The binder covers a stretch of the transcription elongation factor GreAB, from Cyclobacteriaceae, running from helices across neighboring strands and loops. It is a 64-residue minibinder with two helices. Every structure and outcome here is a prediction, with no affinity measurement behind it.

Target sequence: MNSTTKTALLAKAQEMLRDQIKDIQRQLTELQESSEVEEKSSAGDKFETHQEMLHQTRDILEKRLASSRVMLAQLNAVPVKEMEKVDEGALIRVPMGNIWVSIPMGKVVLEDVEYQLVSRDSPLISALWDLKKGQSADFRGKQIEVKDLV

Starting binder: SDEELKRLLEIWAAIGRLRIAIRYLEAKLRNSDDPDERRRLEREIEELRRQAERLEQEAEAIWQ

Backbone model:
């Protein structure tokens, strides 16, 4: 792990979120076009029931879009510098794997290596806060060592 | 075990995503004047909170 890894991980996570946003936007456009076609060609009770379903689907997509946009904004605000301690933006290696203190995106794979993206308020990160490379903390009865940190 | 801690990290990330969605819905509820929309938003927020609570309970069970 080095600072080049963090830059690549940031770019990967940004790409994933931007692709999600574009996909959701495309789905919203297709949903709107489908709704307009239905208005022109459908009538009666079937039309109103179908339109209610389209409204519900739109609400789901808008919620997902907003959530993805919030996560992208949070990601863009994460410091991209070398850290000397567990802090916002730290990329750490612990016994259970690689963790980037950033956003709650979850698992991201970069060049066949798994990274877990979690927010700073995750219980494990709270327990490891301010630790330097080589230091350990007790987490729920287990000693967790920060084996690497950037 | 390390596998248990990996699962916990996945759960906490999922809870984090649920919290983001809840905050979005809460803002939408605050700005809504439509009684039917307000009722739907309240139910959806409660459903997401229950999902987060179930994940918290799963996390507690893993290390006990």
């Amino acid at each position: 792990m080095n600072s080049t890894t963090k830059t690549a991980l940031l770019a990967k996570a940004q790409e994933m979120l931007r692709d999600q946003i574009k996909d959701i936007q495309r789905q919203l456009t297709e949903l709107q076009e489908s709704s307009e076609v239905e208005e022109k060609s459908s009538a009666g009770d079937k039309f109103e029931t179908h339109q209610e379903m389209l409204h519900q689907t739109r609400d789901i997509l808008e919620k997902r879009l907003a959530s993805s946009r919030v996560m992208l904004a949070q990601l863009n605000a994460v410091p991209v510098k070398e850290m000397e301690k567990v802090d916002e933006g730290a990329l750490i290696r612990v016994p259970m794997g690689n963790i980037w203190v950033s956003i709650p995106m979850g698992k991201v794979v970069l060049e066949d290596v798994e990274y877990q993206l979690v927010s700073r308020d995750s219980p494990l990160i709270s327990a490891l806060w301010d630790l330097k490379k080589g230091q350990s903390a007790d987490f729920r009865g287990k000693q967790i060592e920060v084996k690497d940190l950037v | 075990s390390d596998e248990e801690l990996k699962r916990l990290l996945e759960i906490w990330a999922a809870i984090g995503r649920l919290r983001i969605a809840i905050r979005y819905l809460e803002a939408k509820l605050r700005n809504s004047d439509d009684p039917d929309e307000r009722r739907r938003l309240e139910r959806e927020i409660e459903e997401l909170r229950r999902q987060a609570e179930r994940l918290e309970q799963e996390a507690e069970a893993i290390w006990q």

Each mutant is built from the best design so far, the incumbent, and compared with it. Mutations are always in the binder.

## An aromatic swap

How would W to Y at position 12 change the interaction? It likely wouldn't, by prediction, so the starting design stays. On the first helix, either ring rests against the target's P123, L124 and F139, suggesting that the smaller one suffices.

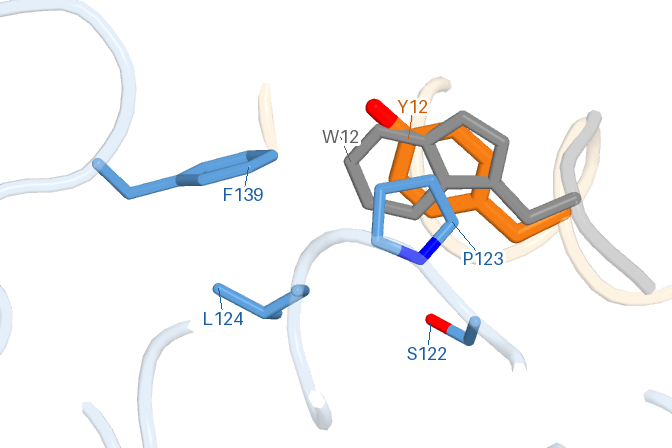
W to Y at position 12 near target P123, L124 and F139, with the old side chain gray, the new one orange and the target blue, as in all close-ups. Only one of the repeated predictions is pictured each time, with dashes for its possible hydrogen bonds; the text follows the consensus of the predictions, so the two can differ.

## Across both helices

Is binding gained or reduced with A to R at position 13, A to I at 21, L to I at 25 and E to N at 44? Sharply reduced, in the model. R13 trades the target's P104 for M105 and G106. Both isoleucines keep contact with target K63, but neutral N44 loses the salt bridge to it. The blame can't be divided, and the mutant is dropped.

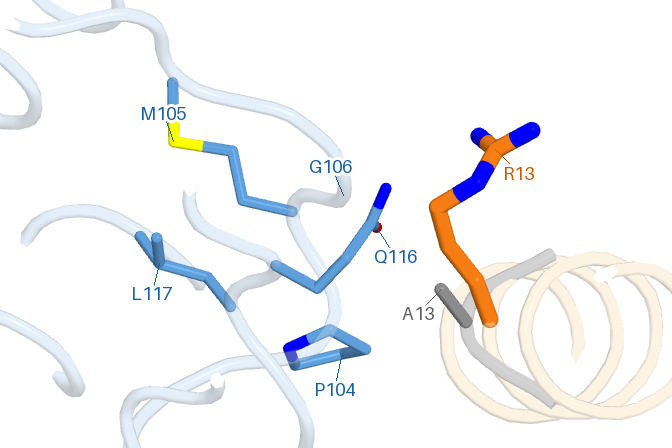
A to R at position 13, with target P104, M105 and G106.

## Lysine to arginine

Is K to R at position 6 likely to gain or lose affinity? Neither; predicted affinity holds, as does the incumbent. Lysine lies against the target's M96 while arginine only grazes it, so that contact seems to matter little.

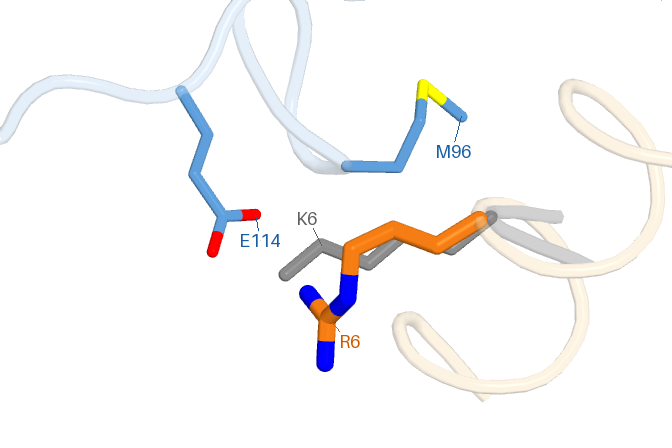
K to R at position 6, with target M96 and E114.

## Near the N-terminus

What is the impact of D to M at position 2? Computed binding strength is essentially unaffected. Both side chains meet the target's P95 and M96, and the greasier one finds no new partner. D2 stays.

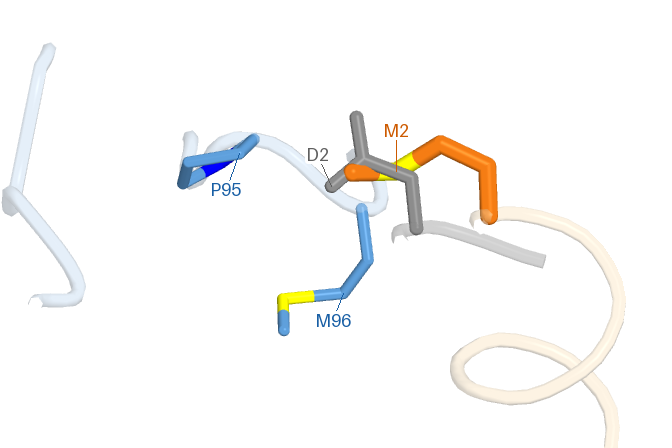
D to M at position 2, with target P95 and M96.

## One methyl group

Does G to A at position 16 weaken or strengthen binding? It strengthens predicted binding, making a new incumbent. Glycine, midway along the first helix, hardly reaches the target's P104, whereas alanine sits against it. The methyl probably fills a small gap, and alanine also favors helices.

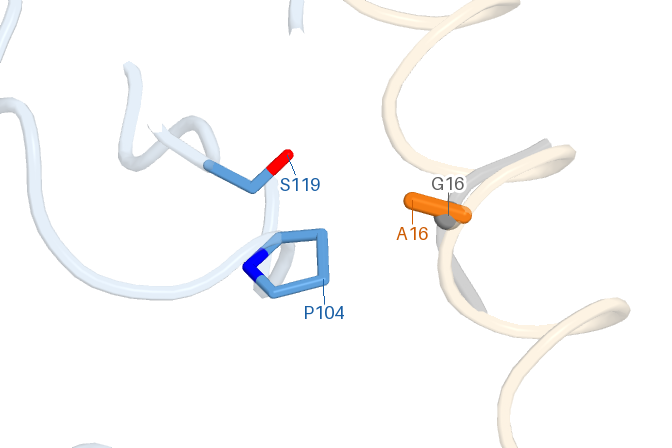
G to A at position 16, with target P104 and S119.

## Shifting charges

How would K to D at position 6 and E to N at 60 change the interaction? They would weaken it, the model says, so neither is kept. D6 exchanges the target's M96 for a salt bridge to K107 and a hydrogen bond to Q116. Binder position 60 has no stable contact either way. These contacts don't explain the loss.

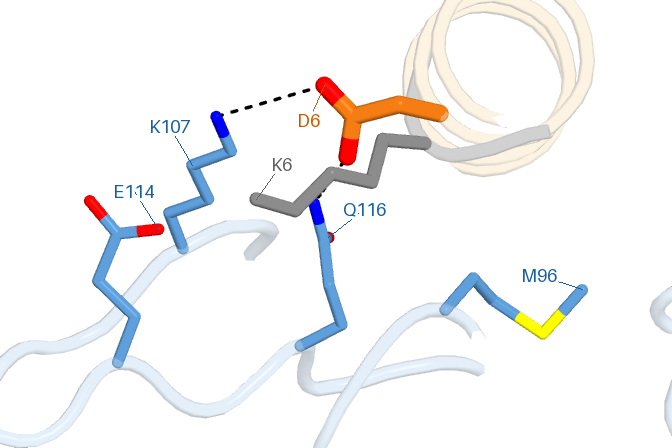
K to D at position 6, with target M96, K107 and Q116.

## Positions 10 and 12

Is binding gained or reduced with E to H at position 10 and W to K at 12? Greatly reduced, by prediction, and the pair is discarded. In the incumbent, E10 hydrogen-bonds to the target's Q116 and W12 covers P123 and F139. Lysine may suit that nonpolar patch poorly, but the mutant can't be placed reliably, so its contacts are unknown.

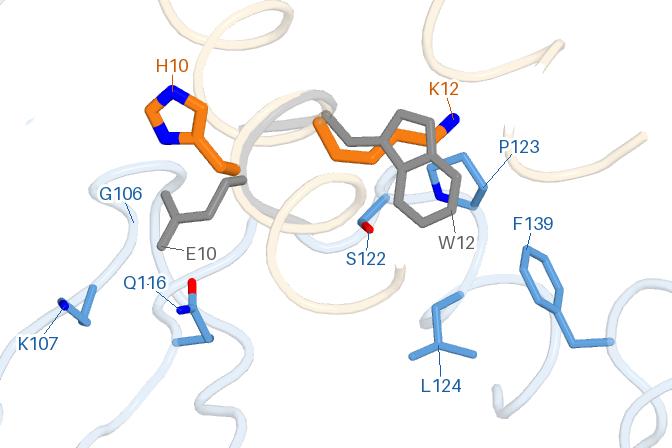
W to K at position 12 and E to H at 10, overlaid on the earlier design's pose, with target Q116, P123 and F139.

## Two alanines

Are E to A at position 10 and Y to A at 24 likely to gain or lose affinity? The prediction is a loss, leaving the incumbent in place. A10 cannot hydrogen-bond to the target's Q116. A24 still reaches target A66 but gives up K63, whose long side chain is a natural partner for a ring. Either loss could matter.

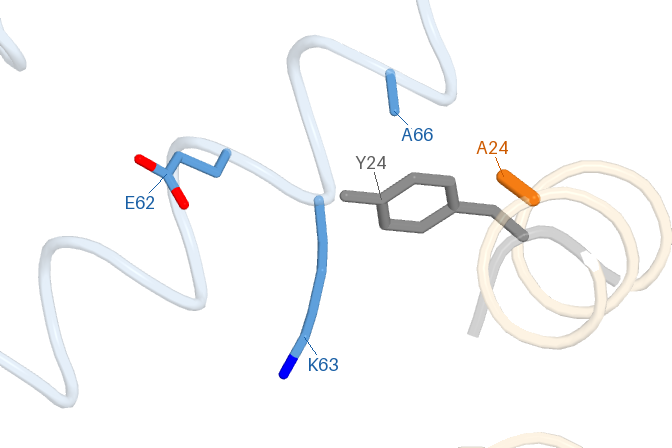
Y to A at position 24, with target E62, K63 and A66.

## Surface side chains

What is the impact of E to R at position 10, K to L at 28, R to A at 40 and Q to M at 64? Computed binding strength falls steeply, and none is kept. L28 and A40 forfeit salt bridges to the target's E62 and D59, plausibly a costly change beside an acidic helix. R10 merely brushes target Q116, and M64 loses a faint contact with R140.

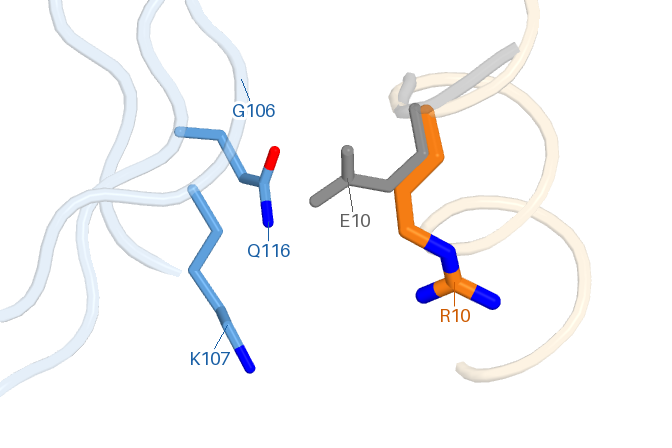
E to R at position 10, with target G106, K107 and Q116.

## Along the first helix

Do D to S at position 2, A to I at 16, R to E at 17 and L to M at 25 weaken or strengthen binding? They weaken it greatly in the model and are dropped. E17 keeps the target's M71 but loses P104, including arginine's hydrogen bond to its backbone carbonyl, which glutamate cannot donate. S2 loses target P95 and a salt bridge to K142. I16 and M25 retain their partners, target P104 and K63. No single cause is isolated.

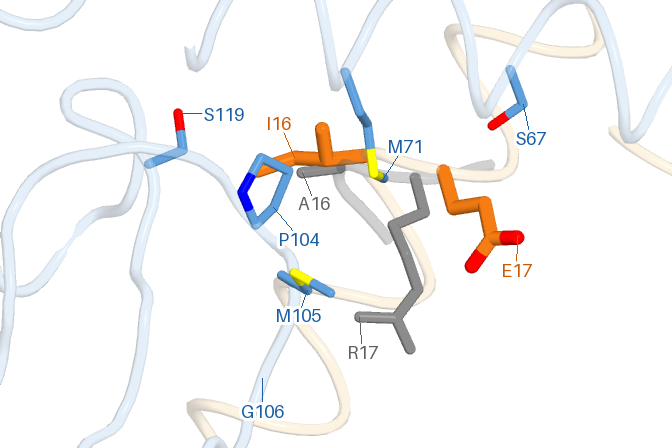
R to E at position 17 and A to I at 16, with target M71 and P104.

## A leucine isomer

How would L to I at position 5 change the interaction? The model expects little change, so L5 stays. Isoleucine lets go of the target's K142 but keeps M96 and F139, which apparently accept either hydrophobic shape.

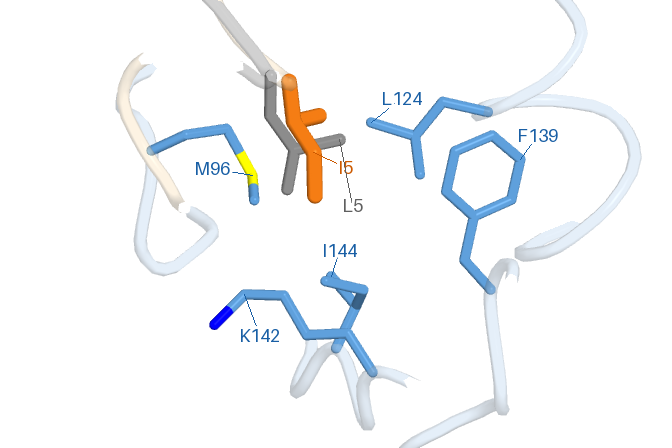
L to I at position 5, with target M96, F139 and K142.

## Rings and alanines

Is binding gained or reduced with W to Y at position 12, A to G at 13, A to D at 21 and W to L at 63? Gained, by prediction, and all four enter the incumbent. Y12 keeps the target's P123 and F139, binder L63 keeps target F139 and R140, and G13 nearly loses P104. D21 puts a negative charge against target K63, which may help, and binder K28 gains a salt bridge to target D59. The tyrosine swap was neutral alone, but the credit remains unassigned.

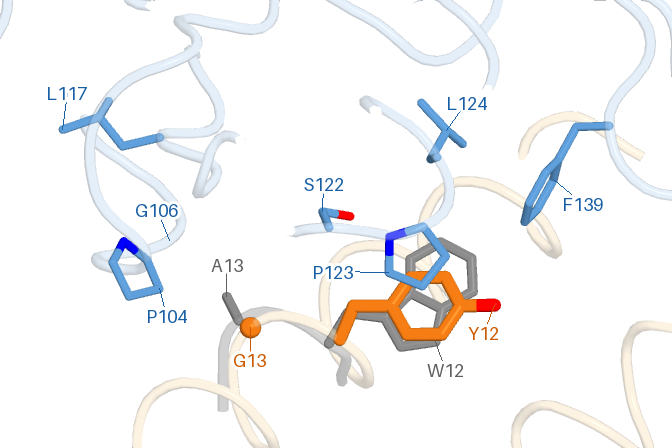
W to Y at position 12 and A to G at 13, with target P104, P123 and F139.

## Polar substitutions

Are K to R at position 6, Y to Q at 12, G to E at 13 and P to S at 35 likely to gain or lose affinity? They are predicted to lose it, so the incumbent stands. Q12 and E13 both hydrogen-bond to the target's S122, and E13 also to the S119 backbone. However, Q12 loses target F139, R6 loses a salt bridge to E114, and position 35 remains without stable contact. The new bonds may not repay the cost of shedding water.

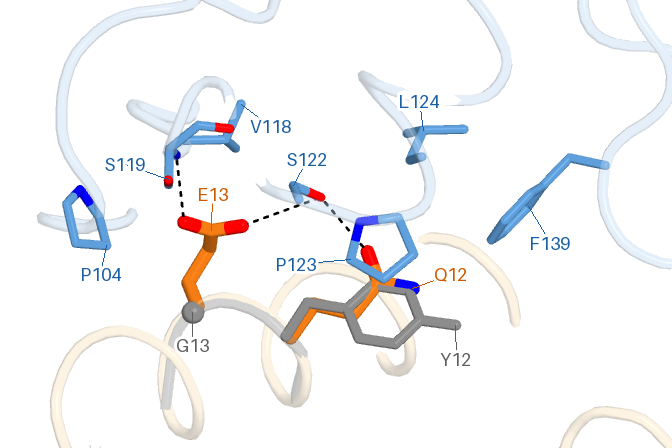
Y to Q at position 12 and G to E at 13, with target S119, S122 and F139.

## Positions 5 and 44

What is the impact of L to I at position 5 and E to M at 44? Computed binding strength increases, and this mutant becomes the incumbent. On the second helix, M44 replaces a salt bridge to the target's K63 with packing against D59, I60 and K63. I5 keeps target M96 and K142 but loses I144. Isoleucine was neutral in an earlier design, which points to methionine's broader contact without proving it.

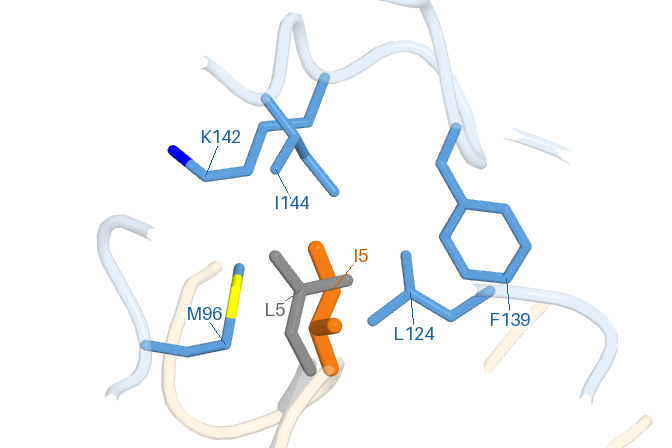
L to I at position 5, with target M96, K142 and I144.

## Tyrosines and arginines

Do Y to E at position 24, R to N at 40, R to N at 43 and L to Y at 63 weaken or strengthen binding? They weaken predicted binding drastically and are discarded. With no trustworthy pose, only the old contacts offer clues. Y24 lies along the target's E62, K63 and A66, and binder L63 meets R140. Both arginines form salt bridges to target E52, and R40 also to D59, which neutral asparagine cannot do.

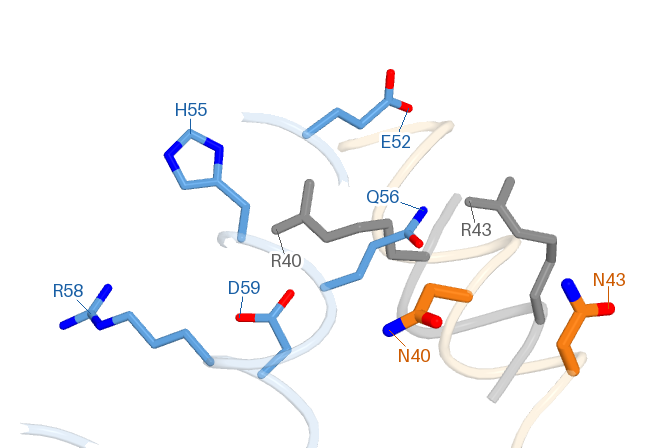
R to N at positions 40 and 43, with target E52, H55 and D59.

## Ends and middle

How would D to P at position 2, R to Q at 17, M to F at 44 and Q to D at 64 change the interaction? They would weaken it, by prediction, so the incumbent stays. F44 keeps methionine's partners. Q17 preserves the hydrogen bond to the target's P104 backbone but loses packing against M71 and P104. P2 loses target P95 and K142, and D64 a marginal contact with R140. Any of these could contribute.

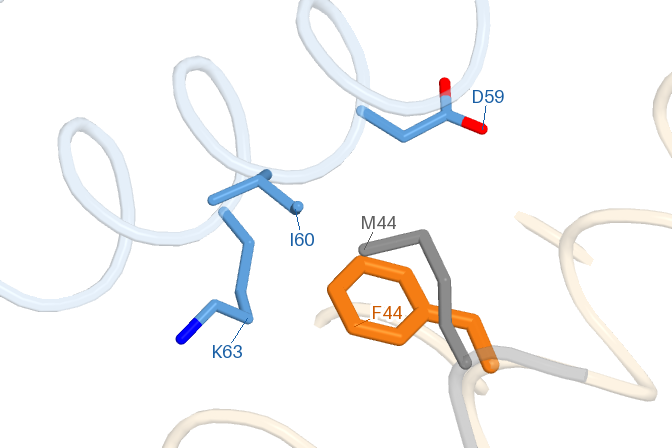
M to F at position 44, with target D59, I60 and K63.

## What the target wants

The best design carries I5, Y12, G13, A16, D21, M44 and L63. It is predicted to bind far better than the start, with a confidently modelled interface.

Final binder: SDEEIKRLLEIYGAIARLRIDIRYLEAKLRNSDDPDERRRLERMIEELRRQAERLEQEAEAILQ

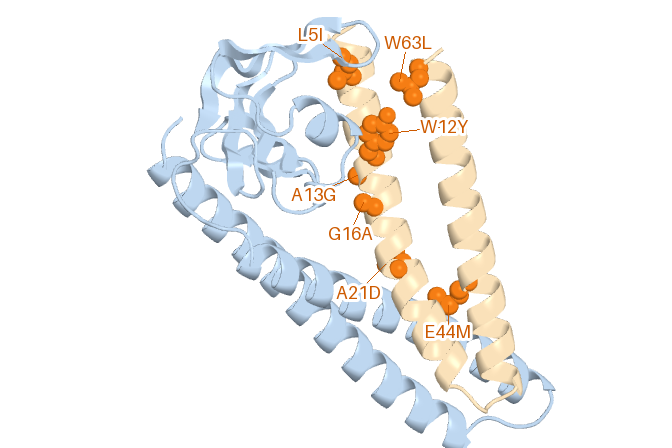
The final complex, with the target pale blue, the binder pale orange and side chains that differ from the start as orange spheres.

The predictions favor alanine over glycine at position 16, against the target's P104, the only gain traced to one mutation. Nearby, they favor R17 reaching that proline's backbone, an aromatic at 12 against target P123, and leucine or isoleucine at 5 against M96.

Along the target's helix, the favored design surrounds K63 with D21, Y24, L25 and M44, and sets I20 against S67 and V70. Its K28, R40 and R43 pair with the target's acidic E62, D59 and E52.

The cautions come from combined mutations, so they are tentative. The predictions disfavor losing the rings at 12 and 24, replacing E10 or R17, placing long charged side chains at 13, and removing the positive charges that face the acidic helix.